Researcher: The target is a bacterial nucleotidyltransferase domain-containing protein.

Target sequence: MIDQKTLDDIIRRVVDAVQPEKIILFGSAARDGLHVANDIDLLVIRDGRTLELMRSIYRNLQGVGAAVDAVVVSPQDVERFGDSHALVIKPALREGRVVYESDRSLTTGSKNSYDQVRRTAP

Starting minibinder: MFDFDLAYKVKSENKKRIKETKDKKEKERLKKEFIEFLEDNIEITKEDIEALKEIIRESDSENREDYKVLLKDYKKYLKWLKKLKKEVKN

Here is the predicted structure of the unmutated complex.
Amino acid sequence: MIDQKTLDDIIRRVVDAVQPEKIILFGSAARDGLHVANDIDLLVIRDGRTLELMRSIYRNLQGVGAAVDAVVVSPQDVERFGDSHALVIKPALREGRVVYESDRSLTTGSKNSYDQVRRTAP
Amino acid sequence: MFDFDLAYKVKSENKKRIKETKDKKEKERLKKEFIEFLEDNIEITKEDIEALKEIIRESDSENREDYKVLLKDYKKYLKWLKKLKKEVKN
């Protein structure tokens, strides 16, 4: 059982760590409610070095008092894989609810994510 | 999400382009630039591997097996990058 104050703390810590464009709550907490959830499943939409961002989130969640599974994806990944079950994007978009959204776009209008541009451009 | 197939393709094509470059001065300039790029990519990939190991260790996620598969892909890519760097100098 997870209460709303714990969820609010989790969201605040994620926002503090990586300043995401959007956070989507999915899984049992979104489907069945916080009172029956054993963990919190988040899709965190943020362009950047996604694995480093994920590590920063987990570090900032130390001691939060709930099990959290946070997956960072870029906005471009959402567009490219939104109809796929890969990396939980499709279930999160279909079953989830938005629990945070930035007032400003962090996307520069690029068609490719930061990770991909950095690794493919000579 | 990192696209390994694109990364392999773009780097392999750049190696081929350098090999086909006939002007010796330009070829050596391109090789030096590509080697420095590969060195940067090797370091970033090492950092990603360490981050992913930490994520796997700290996650009680149903996605843990998917992360282990991803870790194998990153390790394979790292090994390939190191091999590619050696090949470019030849």

Modeller: All structures and outcomes here are computed predictions, unverified by measurement.

Researcher: I only have budget for variants that improve binding. Does Phe37Val+Leu52Phe qualify?

Modeller: It doesn't; predicted binding goes down. Both positions lie in the binder's second helix, where Phe37 rests against target Arg119, Ala121 and Pro122, and Leu52 against target Leu51. The variant has no reliable placement, and neither change can be blamed alone. The starting design remains the incumbent, the best so far and the base for the next round.

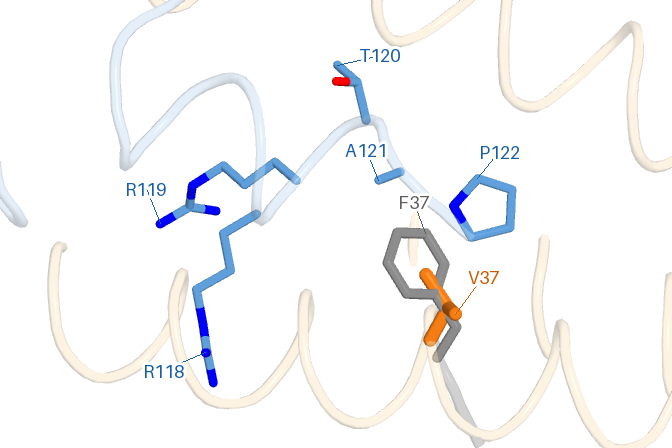
Phe37Val is overlaid on the earlier pose, with the old side chain gray, the new one orange and target residues Arg118 through Pro122 blue. Dashes in these pictures mark polar contacts in a single prediction; the text goes by what most predictions agree on, which may be fewer bonds.

Researcher: Say what Ile44Glu+Leu52Val does to the interaction with the target.

Modeller: It is predicted to loosen it greatly. In the incumbent's second helix, Ile44 touches target Arg118 and Leu52 touches target Leu51. Adding a charge and shortening a side chain could disturb that packing, but the new contacts are uncertain.

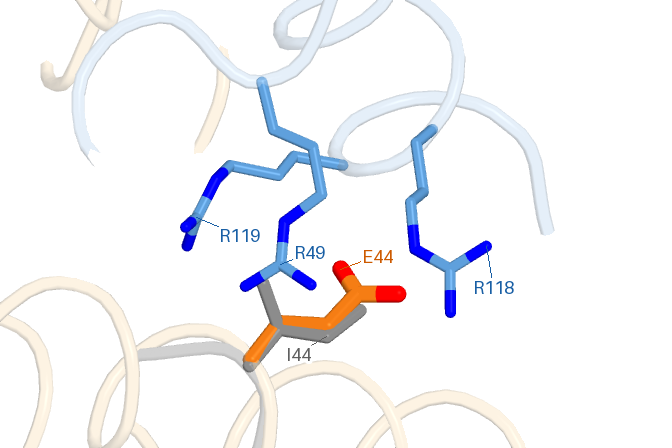
Ile44Glu is overlaid on the earlier pose beside target Arg49, Arg118 and Arg119.

Researcher: Classify Phe2Tyr as affinity-enhancing, affinity-reducing or neutral.

Modeller: Affinity-reducing, by prediction. Phe2, in the binder's opening loop, lies against target Arg119. Tyrosine adds only a hydroxyl, and without a dependable pose the contacts don't explain its cost.

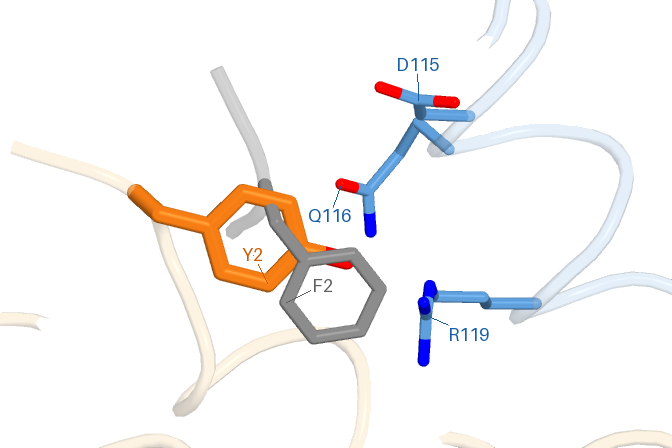
Phe2Tyr is overlaid on the earlier pose near target Asp115, Gln116 and Arg119.

Researcher: Is Phe2Asp a favourable change for binding?

Modeller: No, it is predicted to be strongly unfavourable. Aspartate might seem a natural partner for target Arg119, yet no convincing complex emerges. Since tyrosine also does harm, this position may prefer a nonpolar side chain in the starting design.

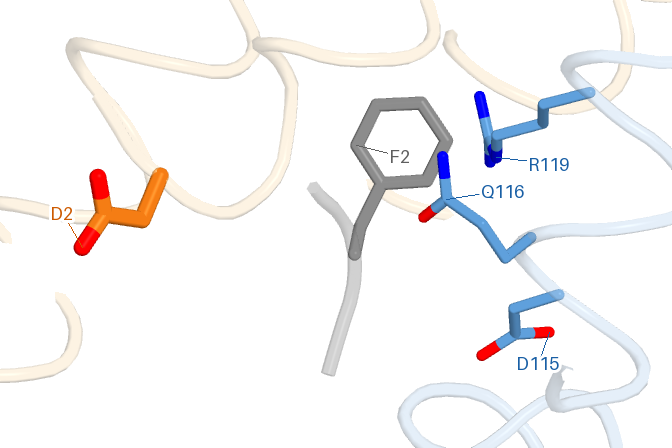
Phe2Asp is overlaid on the earlier pose near target Asp115, Gln116 and Arg119.

Researcher: Does Asp48Gln make the binder stickier?

Modeller: No, it is expected to be far less sticky. Asp48, in the binder's second helix, forms salt bridges with target Arg49 and Arg119 and touches target Leu51. Neutral glutamine cannot form those bridges, a plausible cause, though its placement is unresolved.

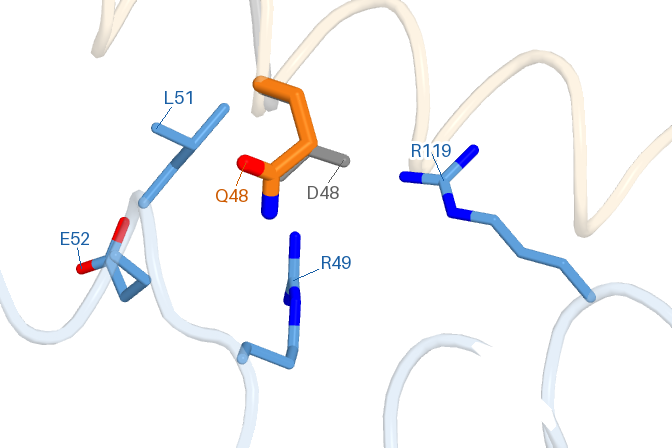
Asp48Gln is overlaid on the earlier pose among target Arg49, Leu51, Glu52 and Arg119.

Researcher: Does Glu58Leu qualify for a budget reserved for better binding?

Modeller: It qualifies; predicted binding rises sharply. The glutamate, in the binder's second helix, hydrogen-bonds to target Gln62. Leucine instead nestles against target Tyr58, Arg59 and Gln62, and binder Ile44 gains a backbone hydrogen bond to target Arg49. The tyrosine ring and the carbon stretches of its polar neighbours probably offer a surface suited to a hydrophobic side chain. This variant becomes the incumbent.

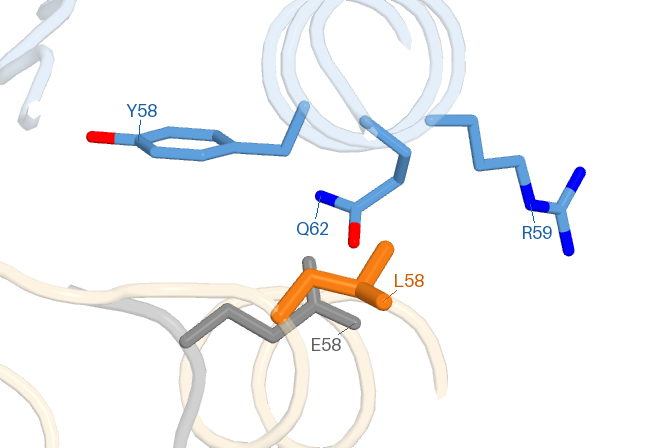
Glu58Leu is shown with target Tyr58, Arg59 and Gln62.

Researcher: What does Ile44Glu alone do to the interaction?

Modeller: Nothing notable; the modelled interaction holds. Glutamate keeps the backbone bond to target Arg49 and adds a salt bridge to target Arg118 and a hydrogen bond to target Tyr114. Other contacts form too, but binder Met1 and Phe2 lose their packing against target Leu87 and Arg119, perhaps offsetting the gains. The change is not kept. It casts suspicion on Leu52Val in the earlier pair, although the background differs.

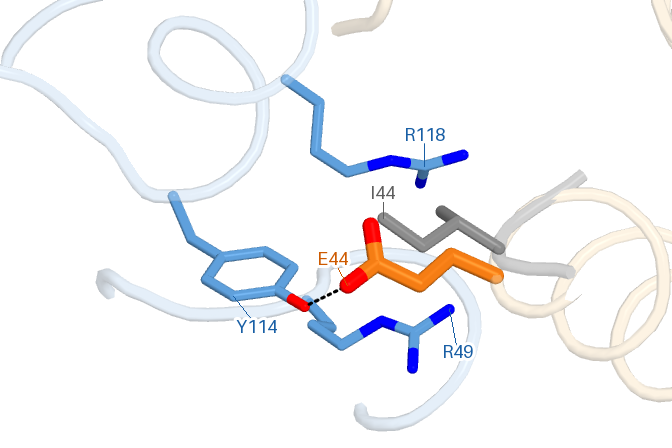
Ile44Glu is shown with target Arg49, Tyr114 and Arg118.

Researcher: How would you classify Phe2Ile+Asp48Pro for affinity?

Modeller: Strongly affinity-reducing, as computed, with no trustworthy pose. The binder gives up the ring that meets target Arg119 and the charge that pairs with target Arg49. Proline may also distort the second helix, but this round cannot separate those effects.

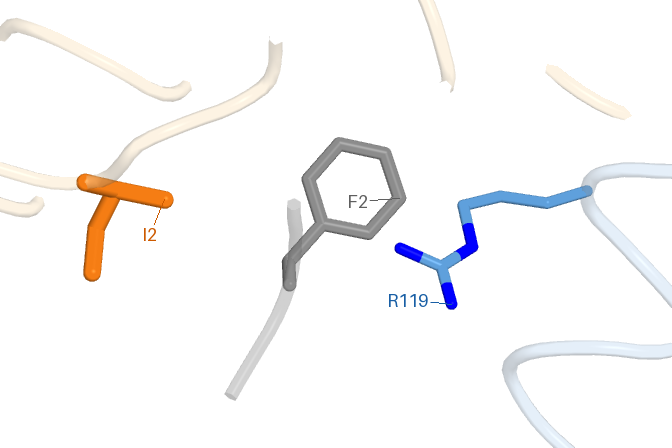
Phe2Ile is overlaid on the earlier pose beside target Arg119.

Researcher: Is Glu54Met+Asn63Ser favourable for binding?

Modeller: No, the prediction is very unfavourable. In the incumbent, second-helix Glu54 forms salt bridges with target Arg55 and Arg59, while third-helix Asn63 hydrogen-bonds to target Asp69. Methionine lacks the charge and serine has less reach. Either could matter, and the variant's contacts cannot be read reliably.

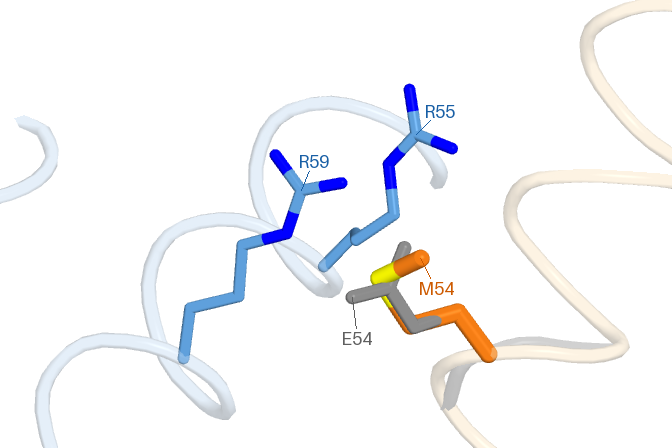
Glu54Met is overlaid on the earlier pose beside target Arg55 and Arg59.

Researcher: Is the binder stickier with Phe37Gln?

Modeller: No, about equally sticky in the prediction. The ring's packing against target Arg119 and Ala121 disappears, glutamine finds no lasting partner, and binder Met1 comes away from target Leu87. Those contacts seem dispensable here. The incumbent stays.

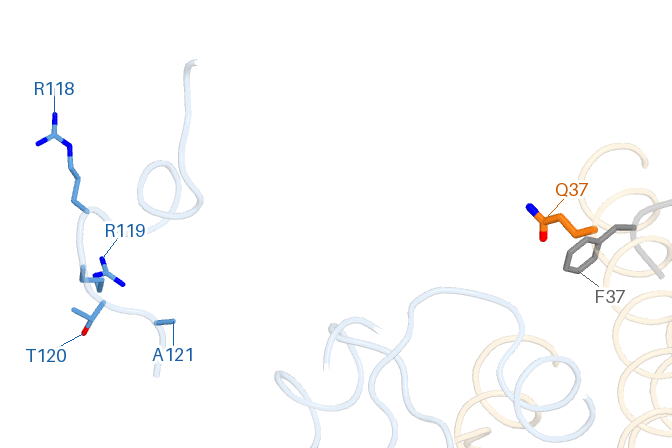
Phe37Gln is shown with target Arg118, Arg119, Thr120 and Ala121.

Researcher: With Leu58 in the binder, does Asp48Gln qualify as an improvement?

Modeller: It doesn't; predicted binding again falls steeply. Glutamine still touches target Leu51 but loses the salt bridge to target Arg49. Binder Phe2 and Phe37 also lose their target contacts. Packing alone apparently cannot replace the charge.

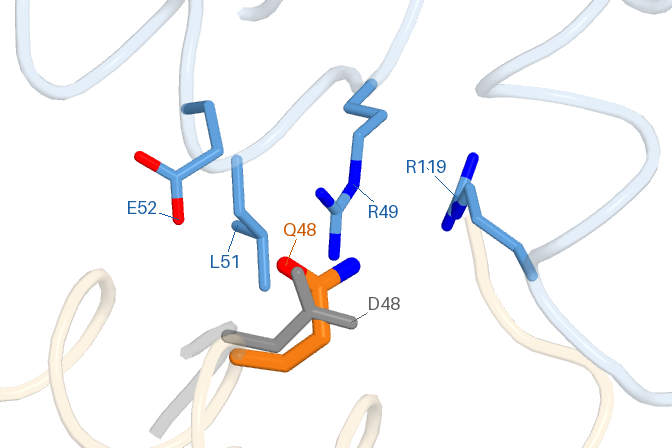
Asp48Gln is shown with target Arg49, Leu51, Glu52 and Arg119.

Researcher: Say what Asp48Tyr does to the interaction.

Modeller: It greatly loosens the modelled interaction. Tyrosine spreads over target Arg49, Leu51 and Glu52 and hydrogen-bonds to the backbone of target Thr50. However, the salt bridge goes, as do binder Ile44's backbone bond and some packing by binder Phe2 and Phe37. Every replacement tried for binder Asp48 removes its negative charge, the likeliest common cause.

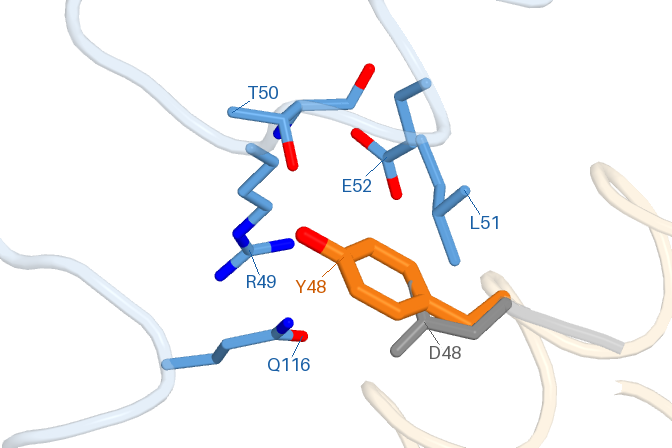
Asp48Tyr is shown with target Arg49, Thr50, Leu51 and Glu52.

Researcher: Is Glu47Gln affinity-enhancing, affinity-reducing or neutral?

Modeller: Neutral, by prediction, so it is not kept. This second-helix position trades a salt bridge with target Arg49 for a hydrogen bond, and no longer puts a negative charge near target Glu52. Relief of that repulsion may balance the loss. Elsewhere, binder Tyr67 gains a hydrogen bond to target Tyr58, and binder Met1 leaves target Leu87.

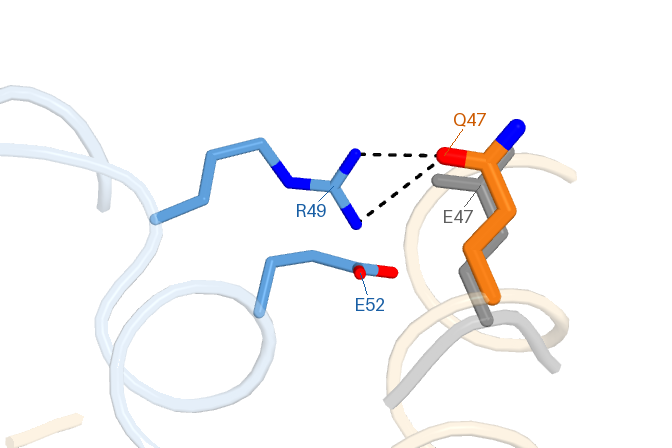
Glu47Gln is shown with target Arg49 and Glu52.

Researcher: Could you say whether Ile55Gln is favourable?

Modeller: It is computed to be highly unfavourable. Ile55, in the binder's second helix, sits against Leu51, Met54, Arg55 and Tyr58 of a target helix. A polar amide probably suits that largely greasy patch poorly, although the variant's arrangement remains uncertain.

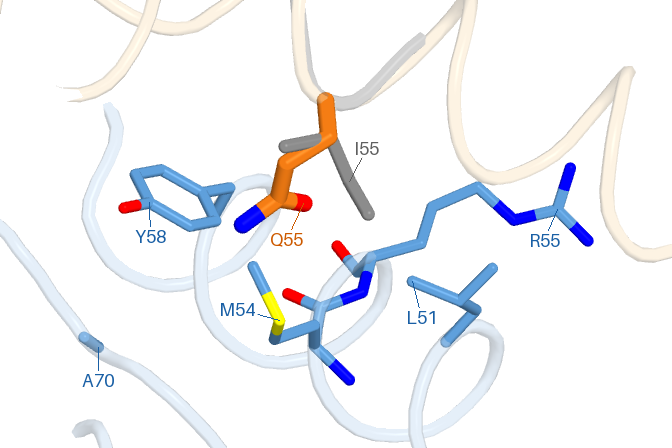
Ile55Gln is overlaid on the earlier pose among target Leu51, Met54, Arg55 and Tyr58.

Researcher: Does Phe37Trp+Leu58Asp make the binder stickier?

Modeller: No, much less sticky is the prediction, and the pose is doubtful. Tryptophan adds bulk beside target Arg119 and Ala121, while aspartate replaces the leucine lying against target Tyr58, Arg59 and Gln62. Leucine's earlier benefit makes its removal suspect, but tryptophan may contribute.

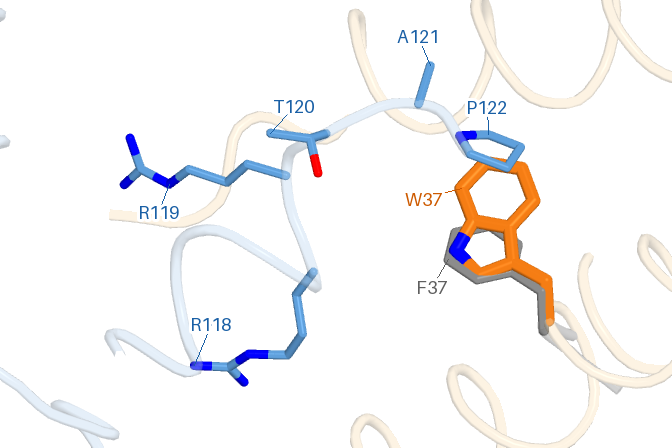
Phe37Trp is shown with target residues Arg118 through Pro122.

Researcher: Does Ser61Gly earn a place in my budget?

Modeller: It does; predicted binding goes up. Serine in this binder loop hydrogen-bonds to Asp69 on a target strand, whereas glycine only grazes it. Instead, binder Glu62 and Asn63 gain backbone hydrogen bonds to that aspartate, and binder Asp60 meets target Ala67. Glycine's flexibility may let the loop settle against the strand, outweighing the loss of binder Ile44's backbone bond. This is the new incumbent.

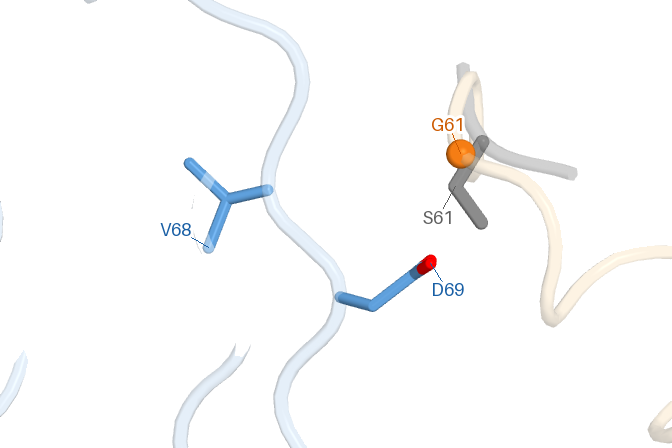
Ser61Gly is shown with target Val68 and Asp69.

Researcher: What does Asp60Lys+Glu62Lys do to the interaction?

Modeller: It tightens the predicted interaction, and both changes are carried forward. Glu62, at the start of the binder's third helix, sits near the like-charged target Asp39. Lysine there forms salt bridges with target Asp39 and Asp41 and keeps the backbone bond to target Asp69. In the binder loop, Lys60 only brushes target Gln62 and Ala67. The contacts point toward position 62, but neither change is tested alone.

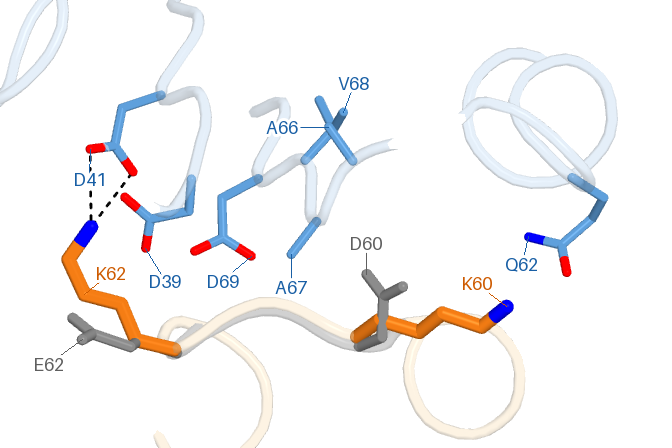
Asp60Lys+Glu62Lys is shown with target Asp39, Asp41, Gln62, Ala67 and Asp69.

Researcher: Classify Leu6Lys by its effect on affinity.

Modeller: Neutral, as modelled. Leu6, in the binder's first helix, scarcely reaches target Arg80. Lysine rests against target Thr120, as binder Phe37 now does, but these contacts seem to add little. The incumbent stands.

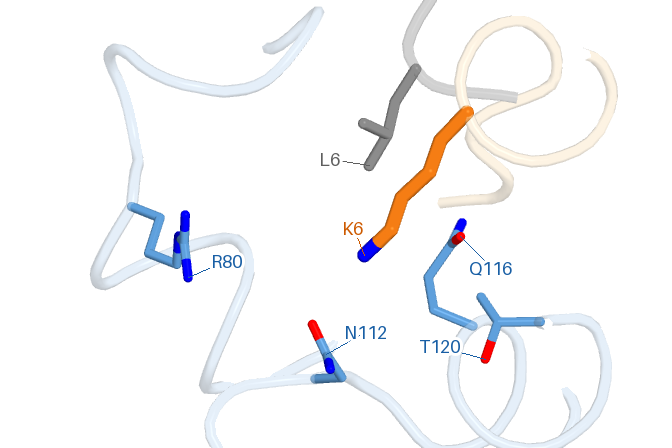
Leu6Lys is shown with target Arg80, Asn112, Gln116 and Thr120.

Researcher: Which design is best overall?

Modeller: The one carrying Glu58Leu+Asp60Lys+Ser61Gly+Glu62Lys. It is predicted to bind far better than the start, with a confidently modelled interface.

Its sequence: MFDFDLAYKVKSENKKRIKETKDKKEKERLKKEFIEFLEDNIEITKEDIEALKEIIRLSKGKNREDYKVLLKDYKKYLKWLKKLKKEVKN

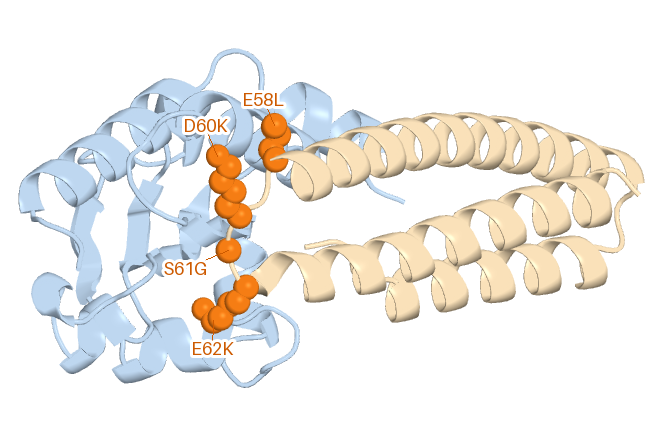
The whole final complex shows the target in pale blue, the binder in pale orange and the side chains that differ from the start as orange spheres.

Researcher: What does this target want from a binder?

Modeller: The predictions favour a hydrophobic face against the target helix bearing Leu51, Met54 and Tyr58. Binder Ala51, Leu52, Ile55 and Leu58 supply it, supported by binder Tyr67 and Tyr74. Around that face they favour matched charges: binder Asp48 against target Arg49, probably binder Glu54 against target Arg55 and Arg59, and probably binder Lys62 against target Asp39 and Asp41. Glycine at binder position 61 appears to help its neighbours form backbone bonds to target Asp69.

They argue against removing the charge at binder position 48 or placing polar side chains at 55 or 58. Binder Phe2 deserves caution, since replacing it hurts the starting design even though it has no steady contact in the final one. Binder positions 6, 37, 44 and 47 each tolerate the single change tried there, with no predicted gain.